# Replacements in a minibinder against a bacterial ATPase

The target is a bacterial ATPase.

Target sequence: MIDMKRDVKSMSDREIVRVRVLNAPRELVFKTWTEPEHVDKWWGPRGFTTKTHRMEVKPGGSWHYLMIHAEHGEFDNLITYREVVRPERLVYSHGTSEEPEQFQVTVTFADEGGKTRLTMHSVWPTAEALEAVKKYGAEEGGNQTLDKMQEYAEKQAGRAT

Starting binder: GREEEEAEAKLRRLQAMIARLERESERKRAGEDPDAQELAHVLTFRHLNVDGAEARVRHLREARAAQ

The two are predicted to dock like this:
């Protein structure tokens, strides 16, 4: 059934791991995560749009943005970057301006023969914190976000052809 | 002003809004409304706000208890 099983893929009570293989070079995929003119076009679950207020992609910098729903309004979001290793790794905390460190994410962008293996590790401070967000569909929201990311990045790569 | 009381009032307002949205979300799921999943994602983002408000209340209560 599973052709490869990594030790780090064990599902602890505090983490979610997602992996995608994208038909795009990792420099392009990394760019779509780190430039507001790109990330605003794909970030978030379906039915939402993203508006960046400020984005400084460097250690200690932050990305402050609104997640916008036409009927239900605007939702403050703050990402604070811990590590930025271009073009292969981002480490950041995610929360709001009021509570900026609600969970941590590591995104890696590995080259696979001109394609990108993207791994997204999300870690909550406690099992209870993860269970609370799962109650409202955070797993599916993250899946939709990565679907949009893959669609966007692969479209950008096709334009370069 | 009483910062703790203001923070507790904000938390109660957010909790009431979430309870209303949860009932609407359940109603839409029962009616097979295609918007049900989208409303569940609204609740996800509102949960971030509630976590912030809860942390604020906890911090203020701990500071008062230390006096």
């Amino acid at each position: 059934m599973i052709d490869m099983k990594r030790d780090v893929k064990s599902m602890s009570d505090r983490e979610i791991v997602r992996v995608r293989v994208l038909n795009a070079p990792r420099e392009l995929v990394f760019k779509t995560w780190t430039e507001p003119e790109h990330v605003d076009k794909w970030w978030g679950p379906r039915g939402f749009t993203t508006k960046t207020h400020r984005m400084e992609v460097k250690p200690g910098g932050s990305w402050h943005y609104l997640m916008i729903h036409a009927e239900h309004g605007e939702f403050d979001n703050l990402i604070t970057y811990r590590e930025v290793v271009r073009p292969e790794r981002l480490v950041y905390s995610h929360g709001t301006s009021e509570e900026p460190e609600q969970f941590q994410v590591t995104v890696t962008f590995a080259d696979e023969g001109g394609k990108t293996r993207l791994t997204m590790h999300s870690v909550w401070p406690t099992a209870e914190a993860l269970e609370a967000v799962k109650k409202y569909g955070a797993e599916e929201g993250g899946n939709q976000t990565l679907d949009k990311m893959q669609e966007y990045a692969e479209k950008q790569a096709g334009r370069a052809t | 002003g009483r910062e703790e009381e203001e923070a507790e009032a904000k938390l109660r307002r957010l909790q009431a809004m979430i309870a209303r949205l949860e009932r609407e979300s359940e109603r839409k799921r029962a009616g097979e409304d295609p918007d049900a999943q989208e409303l569940a994602h609204v609740l996800t983002f509102r949960h971030l706000n509630v976590d912030g408000a809860e942390a604020r209340v906890r911090h203020l209560r701990e500071a008062r208890a230390a006096q």

All structures and binding outcomes here are computational estimates, and none has been measured.

1. The first mutant has H to W at position 41, in the binder's second helix, and computed binding stays about level with the starting design, our reference. Tryptophan offers a larger nonpolar face than histidine, but neither binder is placed reliably on the target, so there are no trustworthy contacts to compare.

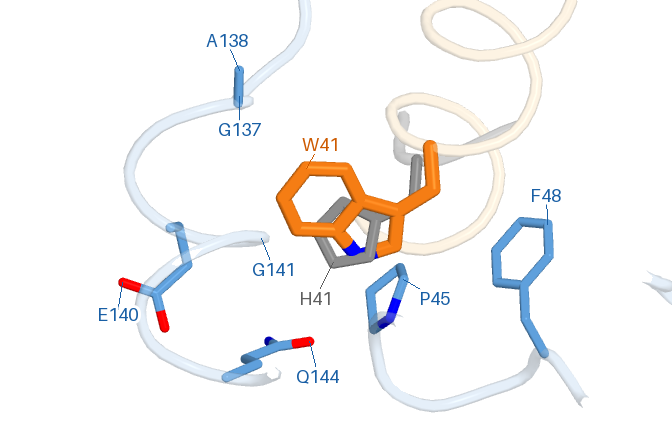
H to W at position 41 is shown with target P45, F48, E140 and G141, with the old side chain gray, the new one orange and target residues blue. Each close-up shows one of several predicted models, with close polar atoms joined by dashes; the text goes by what most predictions agree on, which may be fewer bonds.

2. K to Y at position 10 and I to L at position 18, both in the first helix, have a neutral predicted effect. One trades a positive charge for a ring and the other moves a methyl branch. The binding geometry remains unresolved, and neither is kept.

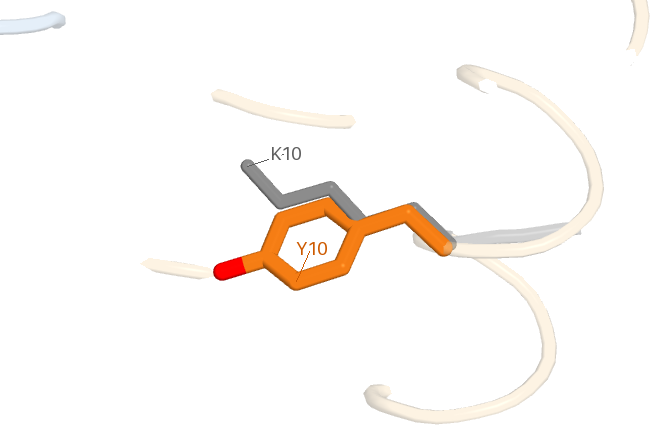
K to Y at position 10 is shown with the old binder laid onto the new pose and no target residue near enough to draw.

3. V to L at position 42 with G to H at position 52 is predicted to destabilize the complex. Both add bulk to the second helix, so crowding is possible, but without a dependable model of the interface neither can be singled out.

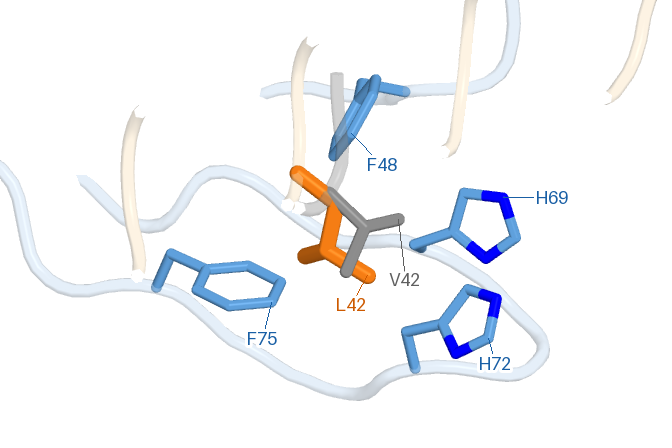
V to L at position 42 is shown with target F48, H69, H72 and F75.

4. With E to Q at position 38 and L to R at position 39, computed binding goes down. The start of the second helix loses an acid and a hydrophobic side chain while gaining a positive charge. Any of these could matter, and the docking is too uncertain to choose among them.

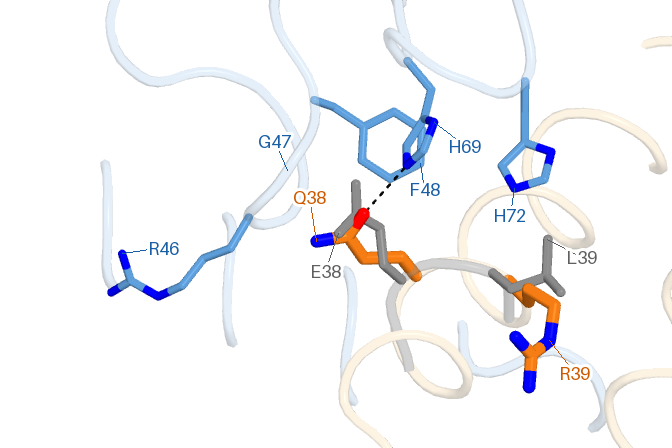
E to Q at position 38 and L to R at position 39 appear with target R46, F48, H69 and H72.

5. Pairing V to L at position 42 with L to Y at position 43 weakens the modelled interaction. Both mutants carrying L42 have now fallen behind, which suggests that this second-helix site prefers the smaller valine. Each has another replacement, however, and neither yields reliable contacts.

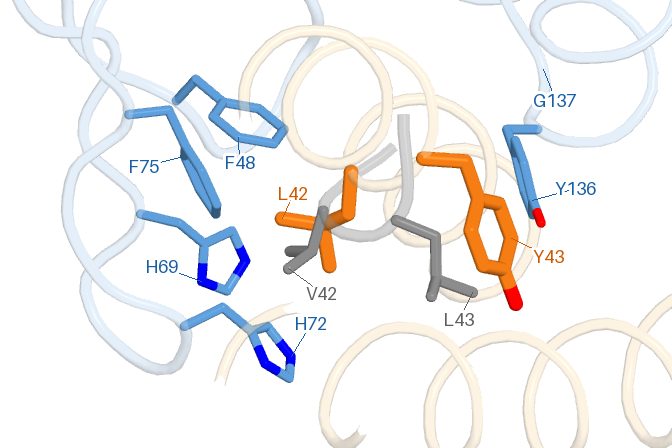
V to L at position 42 and L to Y at position 43 appear with target F48, H72, F75 and Y136.

6. H to M at position 47 and N to L at position 49 leave predicted binding essentially unchanged. Two polar side chains in the second helix become hydrophobic, yet the added nonpolar surface does not settle the binder into a defined position.

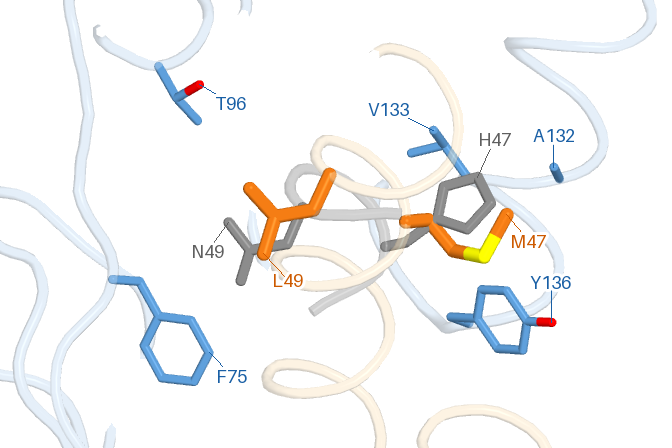
H to M at position 47 and N to L at position 49 appear with target F75, T96, V133 and Y136.

7. F to M at position 45, alone in the second helix, makes little difference to computed binding. Flexible, nonpolar methionine may be a fair substitute for the phenyl ring, although the contacts of both remain uncertain.

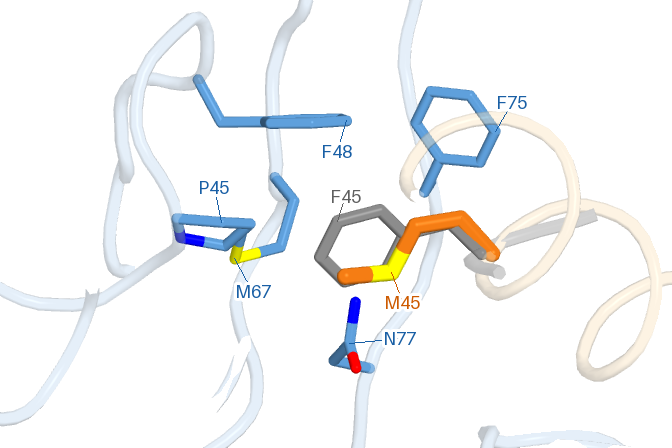
F to M at position 45 is shown with target P45, F48, M67 and F75.

8. The mutant with L to E at position 43 and D to L at position 51 is predicted to bind more weakly. In effect, a leucine and an acid trade places along the second helix. Net charge is preserved, so their location probably matters, though no reliable structure shows how.

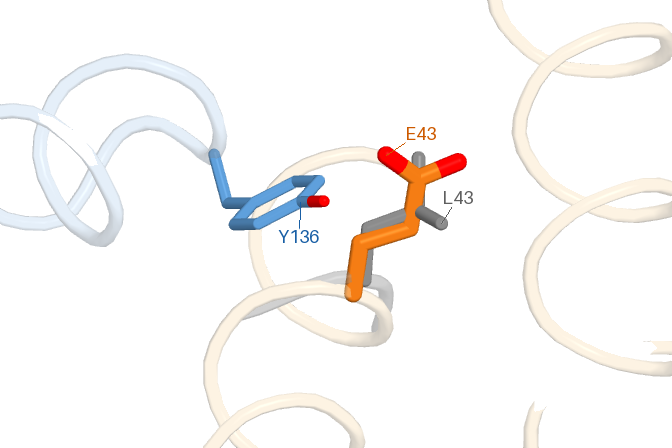
L to E at position 43 is shown with target Y136.

9. I to V at position 18 with H to A at position 47 keeps the modelled interaction about as strong as before. Unlike the reference, this mutant has a well-defined placement: binder A47, in the second helix, rests against target Y136, while V18 in the first has no consistent partner. A clearer geometry brings no predicted gain here, and the reference stays.

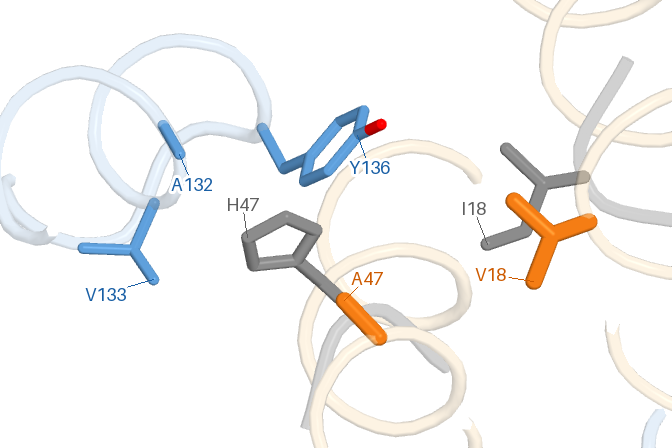
H to A at position 47 and I to V at position 18 appear with target A132, V133 and Y136.

10. For E to L at position 22 and T to N at position 44, the predicted effect is neutral. The first helix loses a charge and the second exchanges one small polar residue for another. The binder's placement is too doubtful to say what either touches.

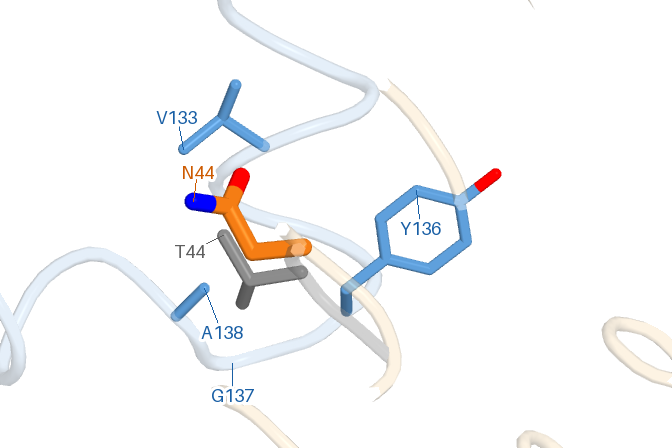
T to N at position 44 is shown with target V133, Y136, G137 and A138.

11. L to R at position 21 together with F to Y at position 45 lowers computed binding. Each helix gains polarity at a hydrophobic site. Burying a charge or hydroxyl without a partner is costly, which is a plausible explanation but one the uncertain model cannot confirm.

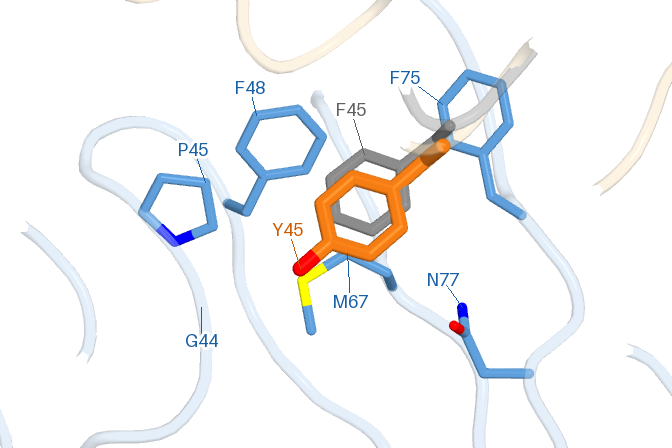
F to Y at position 45 is shown with target P45, F48, M67 and F75.

12. On its own, L to E at position 43 is predicted to destabilize the complex. Contacts are again unresolved, but this second-helix site appears to prefer a hydrocarbon to an acid. This replacement could account for the loss in mutant 8, leaving the effect of leucine at 51 open.

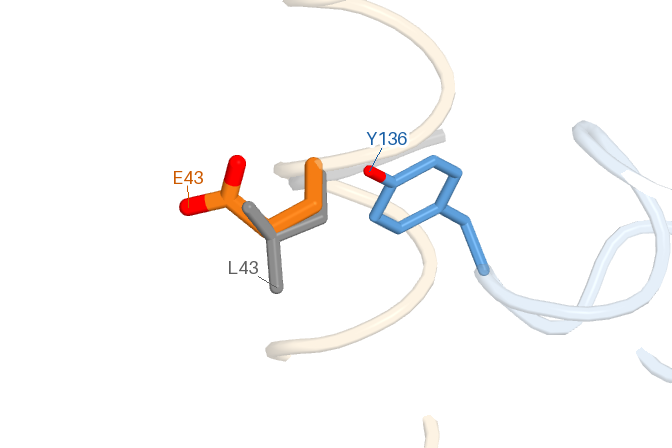
L to E at position 43 appears beside target Y136.

13. With L to S at position 21 and F to H at position 45, the modelled interaction gets weaker. There is no secure geometry to inspect, but the pattern echoes mutant 11. Since methionine is tolerated at 45, the likely lesson is that at least one of these sites needs to stay nonpolar.

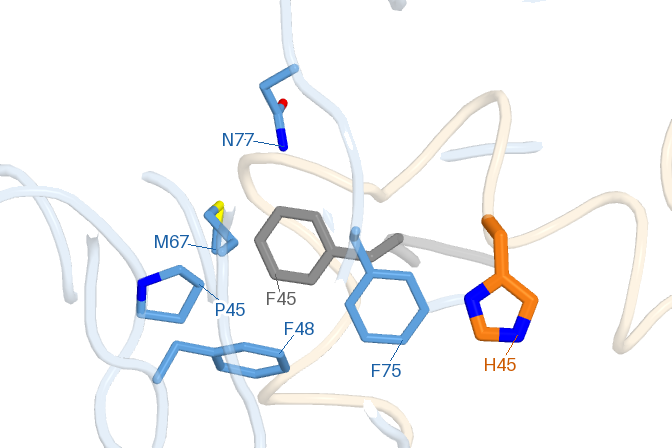
F to H at position 45 is shown with target P45, F48, M67 and F75.

14. E to S at position 22 leaves computed binding about where it was. As in mutant 10, this first-helix acid seems dispensable, at least in a binder that has no settled position on the target.

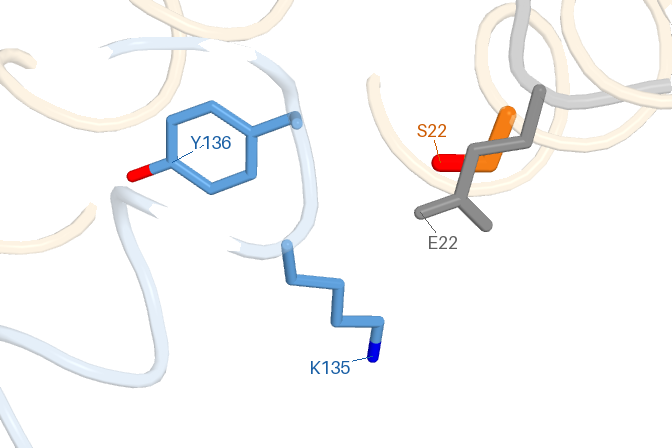
E to S at position 22 is shown with target K135 and Y136.

15. L to R at position 39 with R to P at position 56 has a negative predicted effect. Proline lacks a backbone amide hydrogen and may disrupt the second helix, while R39 also features in the loss in mutant 4. With no dependable contacts, both remain suspects.

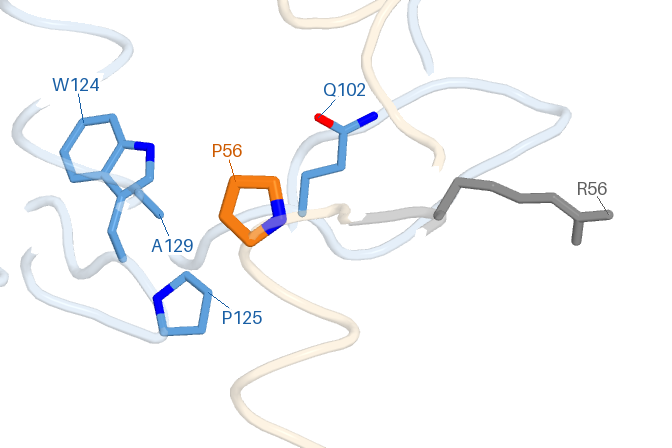
R to P at position 56 appears with target Q102, W124, P125 and A129, the old binder laid onto the new pose.

16. R to L at position 46 and H to R at position 59, both in the second helix, are predicted to stabilize the complex greatly. The previously uncertain binder now docks in a defined way. Its L46 lies against target F75, and its R59 forms a salt bridge with target E98 and a hydrogen bond to that residue's backbone. Leucine plausibly suits the aromatic surface better than a charged arginine does, while arginine at 59 offers more reach and a steadier charge than histidine. Their contributions cannot be separated, and both enter the new reference.

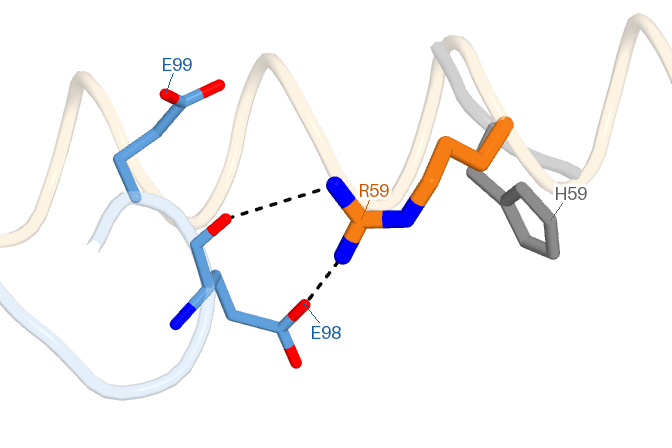
H to R at position 59 appears with target E98 and E99, the old binder laid onto the new pose.

17. Adding I to Q at position 18, in the first helix, raises computed binding. Isoleucine has no consistent target contact and glutamine only grazes target Y136, so direct contact explains little. Elsewhere, binder M17 meets target F75, and binder K10 and R59 gain salt bridges to target E98 and E99, respectively. Binder R56 and R59 lose their bridges to E98, and binder H47 loses its hydrogen bond to Y136. The gain may reflect a resettling of the interface, and this mutant becomes the reference.

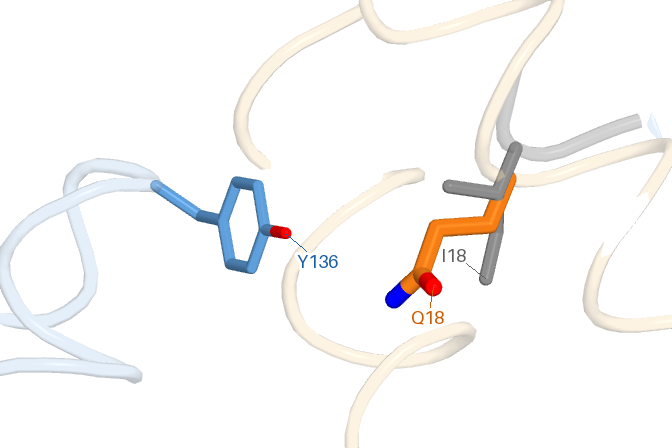
I to Q at position 18 is shown with target Y136.

18. With S to L at position 25 and D to L at position 51, the binder is predicted to bind more tightly. Position 25, in the first helix, has no lasting target contact before or after. In the second, L51 packs against target Q102, which aspartate only brushed. Binder R29 also gains a hydrogen bond to the backbone of target K135, binder A40 meets target Y136, and binder R56 regains its bridge to target E98. Binder K10 loses its own bridge, and binder L48 leaves target G95 and T96. Better packing at 51 or leucine's preference for helices could contribute, and both replacements join the reference.

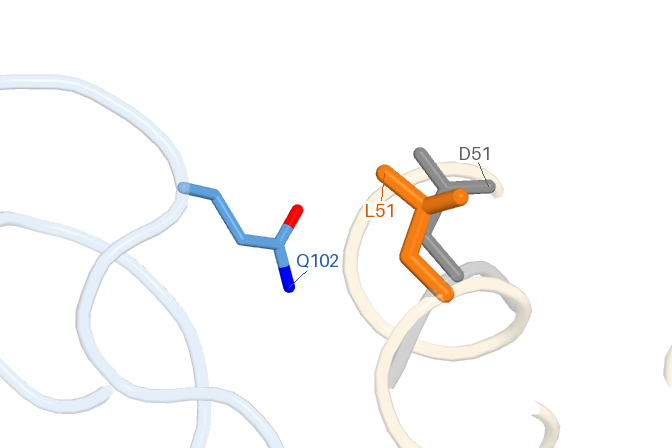
D to L at position 51 is shown with target Q102.

19. L to A at position 48, in the second helix, has little effect on the modelled interaction. Leucine's packing against target Q102 disappears, but the backbone hydrogen bond to Q102 survives. The larger side chain therefore seems to add little, and the reference is retained.

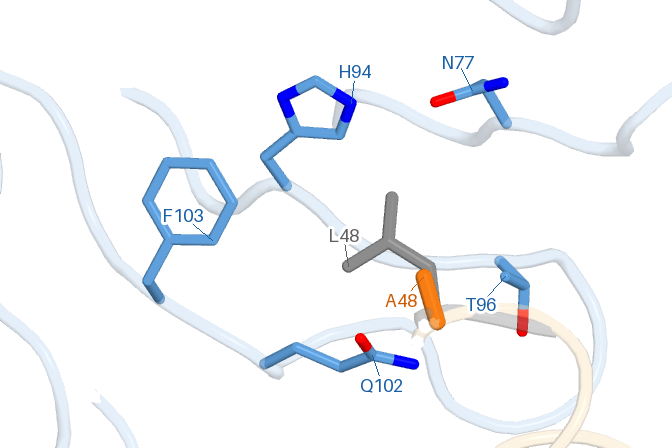
L to A at position 48 is shown with target N77, H94, T96, Q102 and F103.

The best design overall is mutant 18, predicted to bind far more tightly than the start. It carries Q18, L25, L46, L51 and R59.

Final binder: GREEEEAEAKLRRLQAMQARLERELERKRAGEDPDAQELAHVLTFLHLNVLGAEARVRRLREARAAQ

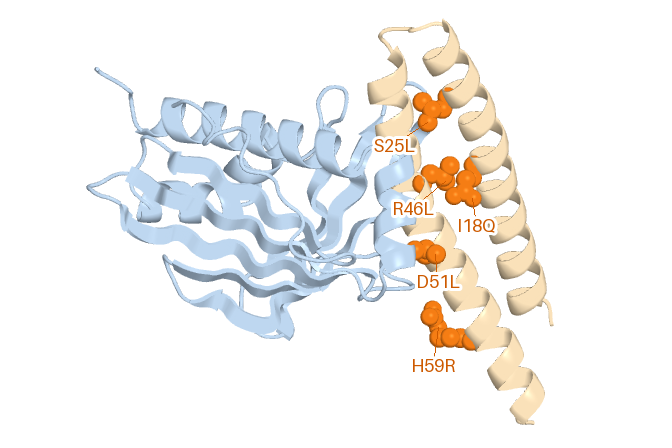
The final complex is shown with the target pale blue, the binder pale orange and side chains that differ from the start as orange spheres.

The predictions favor a binder whose second helix presents a largely nonpolar face to the target patch around F48, M67 and F75. Binder H41, V42, F45 and L46 cover this patch, while binder M17, L21 and L39 lean on target H72. Binder A40, L43 and H47 gather around target Y136. Leucine at 43 is preferred to glutamate, and methionine at 45 is tolerated in the starting background.

Around this core, the models favor arginines at binder positions 56 and 59, facing the target's acidic E98 and E99 loop, and both bridge to E98 in the final model. Target Q102 takes packing from binder L51 and a backbone hydrogen bond from position 48, where alanine suffices. Glutamine is preferred to isoleucine at binder position 18, probably for indirect reasons. Binder E22 and R29 engage target K135, although removing E22 costs the starting design little, and binder E38 and N49 hydrogen-bond to target H69 and the D76 backbone, respectively.

The clearest thing to avoid in the binder is glutamate at 43. On the weaker evidence of paired replacements, the predictions also disfavor arginine at 39 or 46, added polarity at 21 and 45, extra bulk at 42, and proline at 56.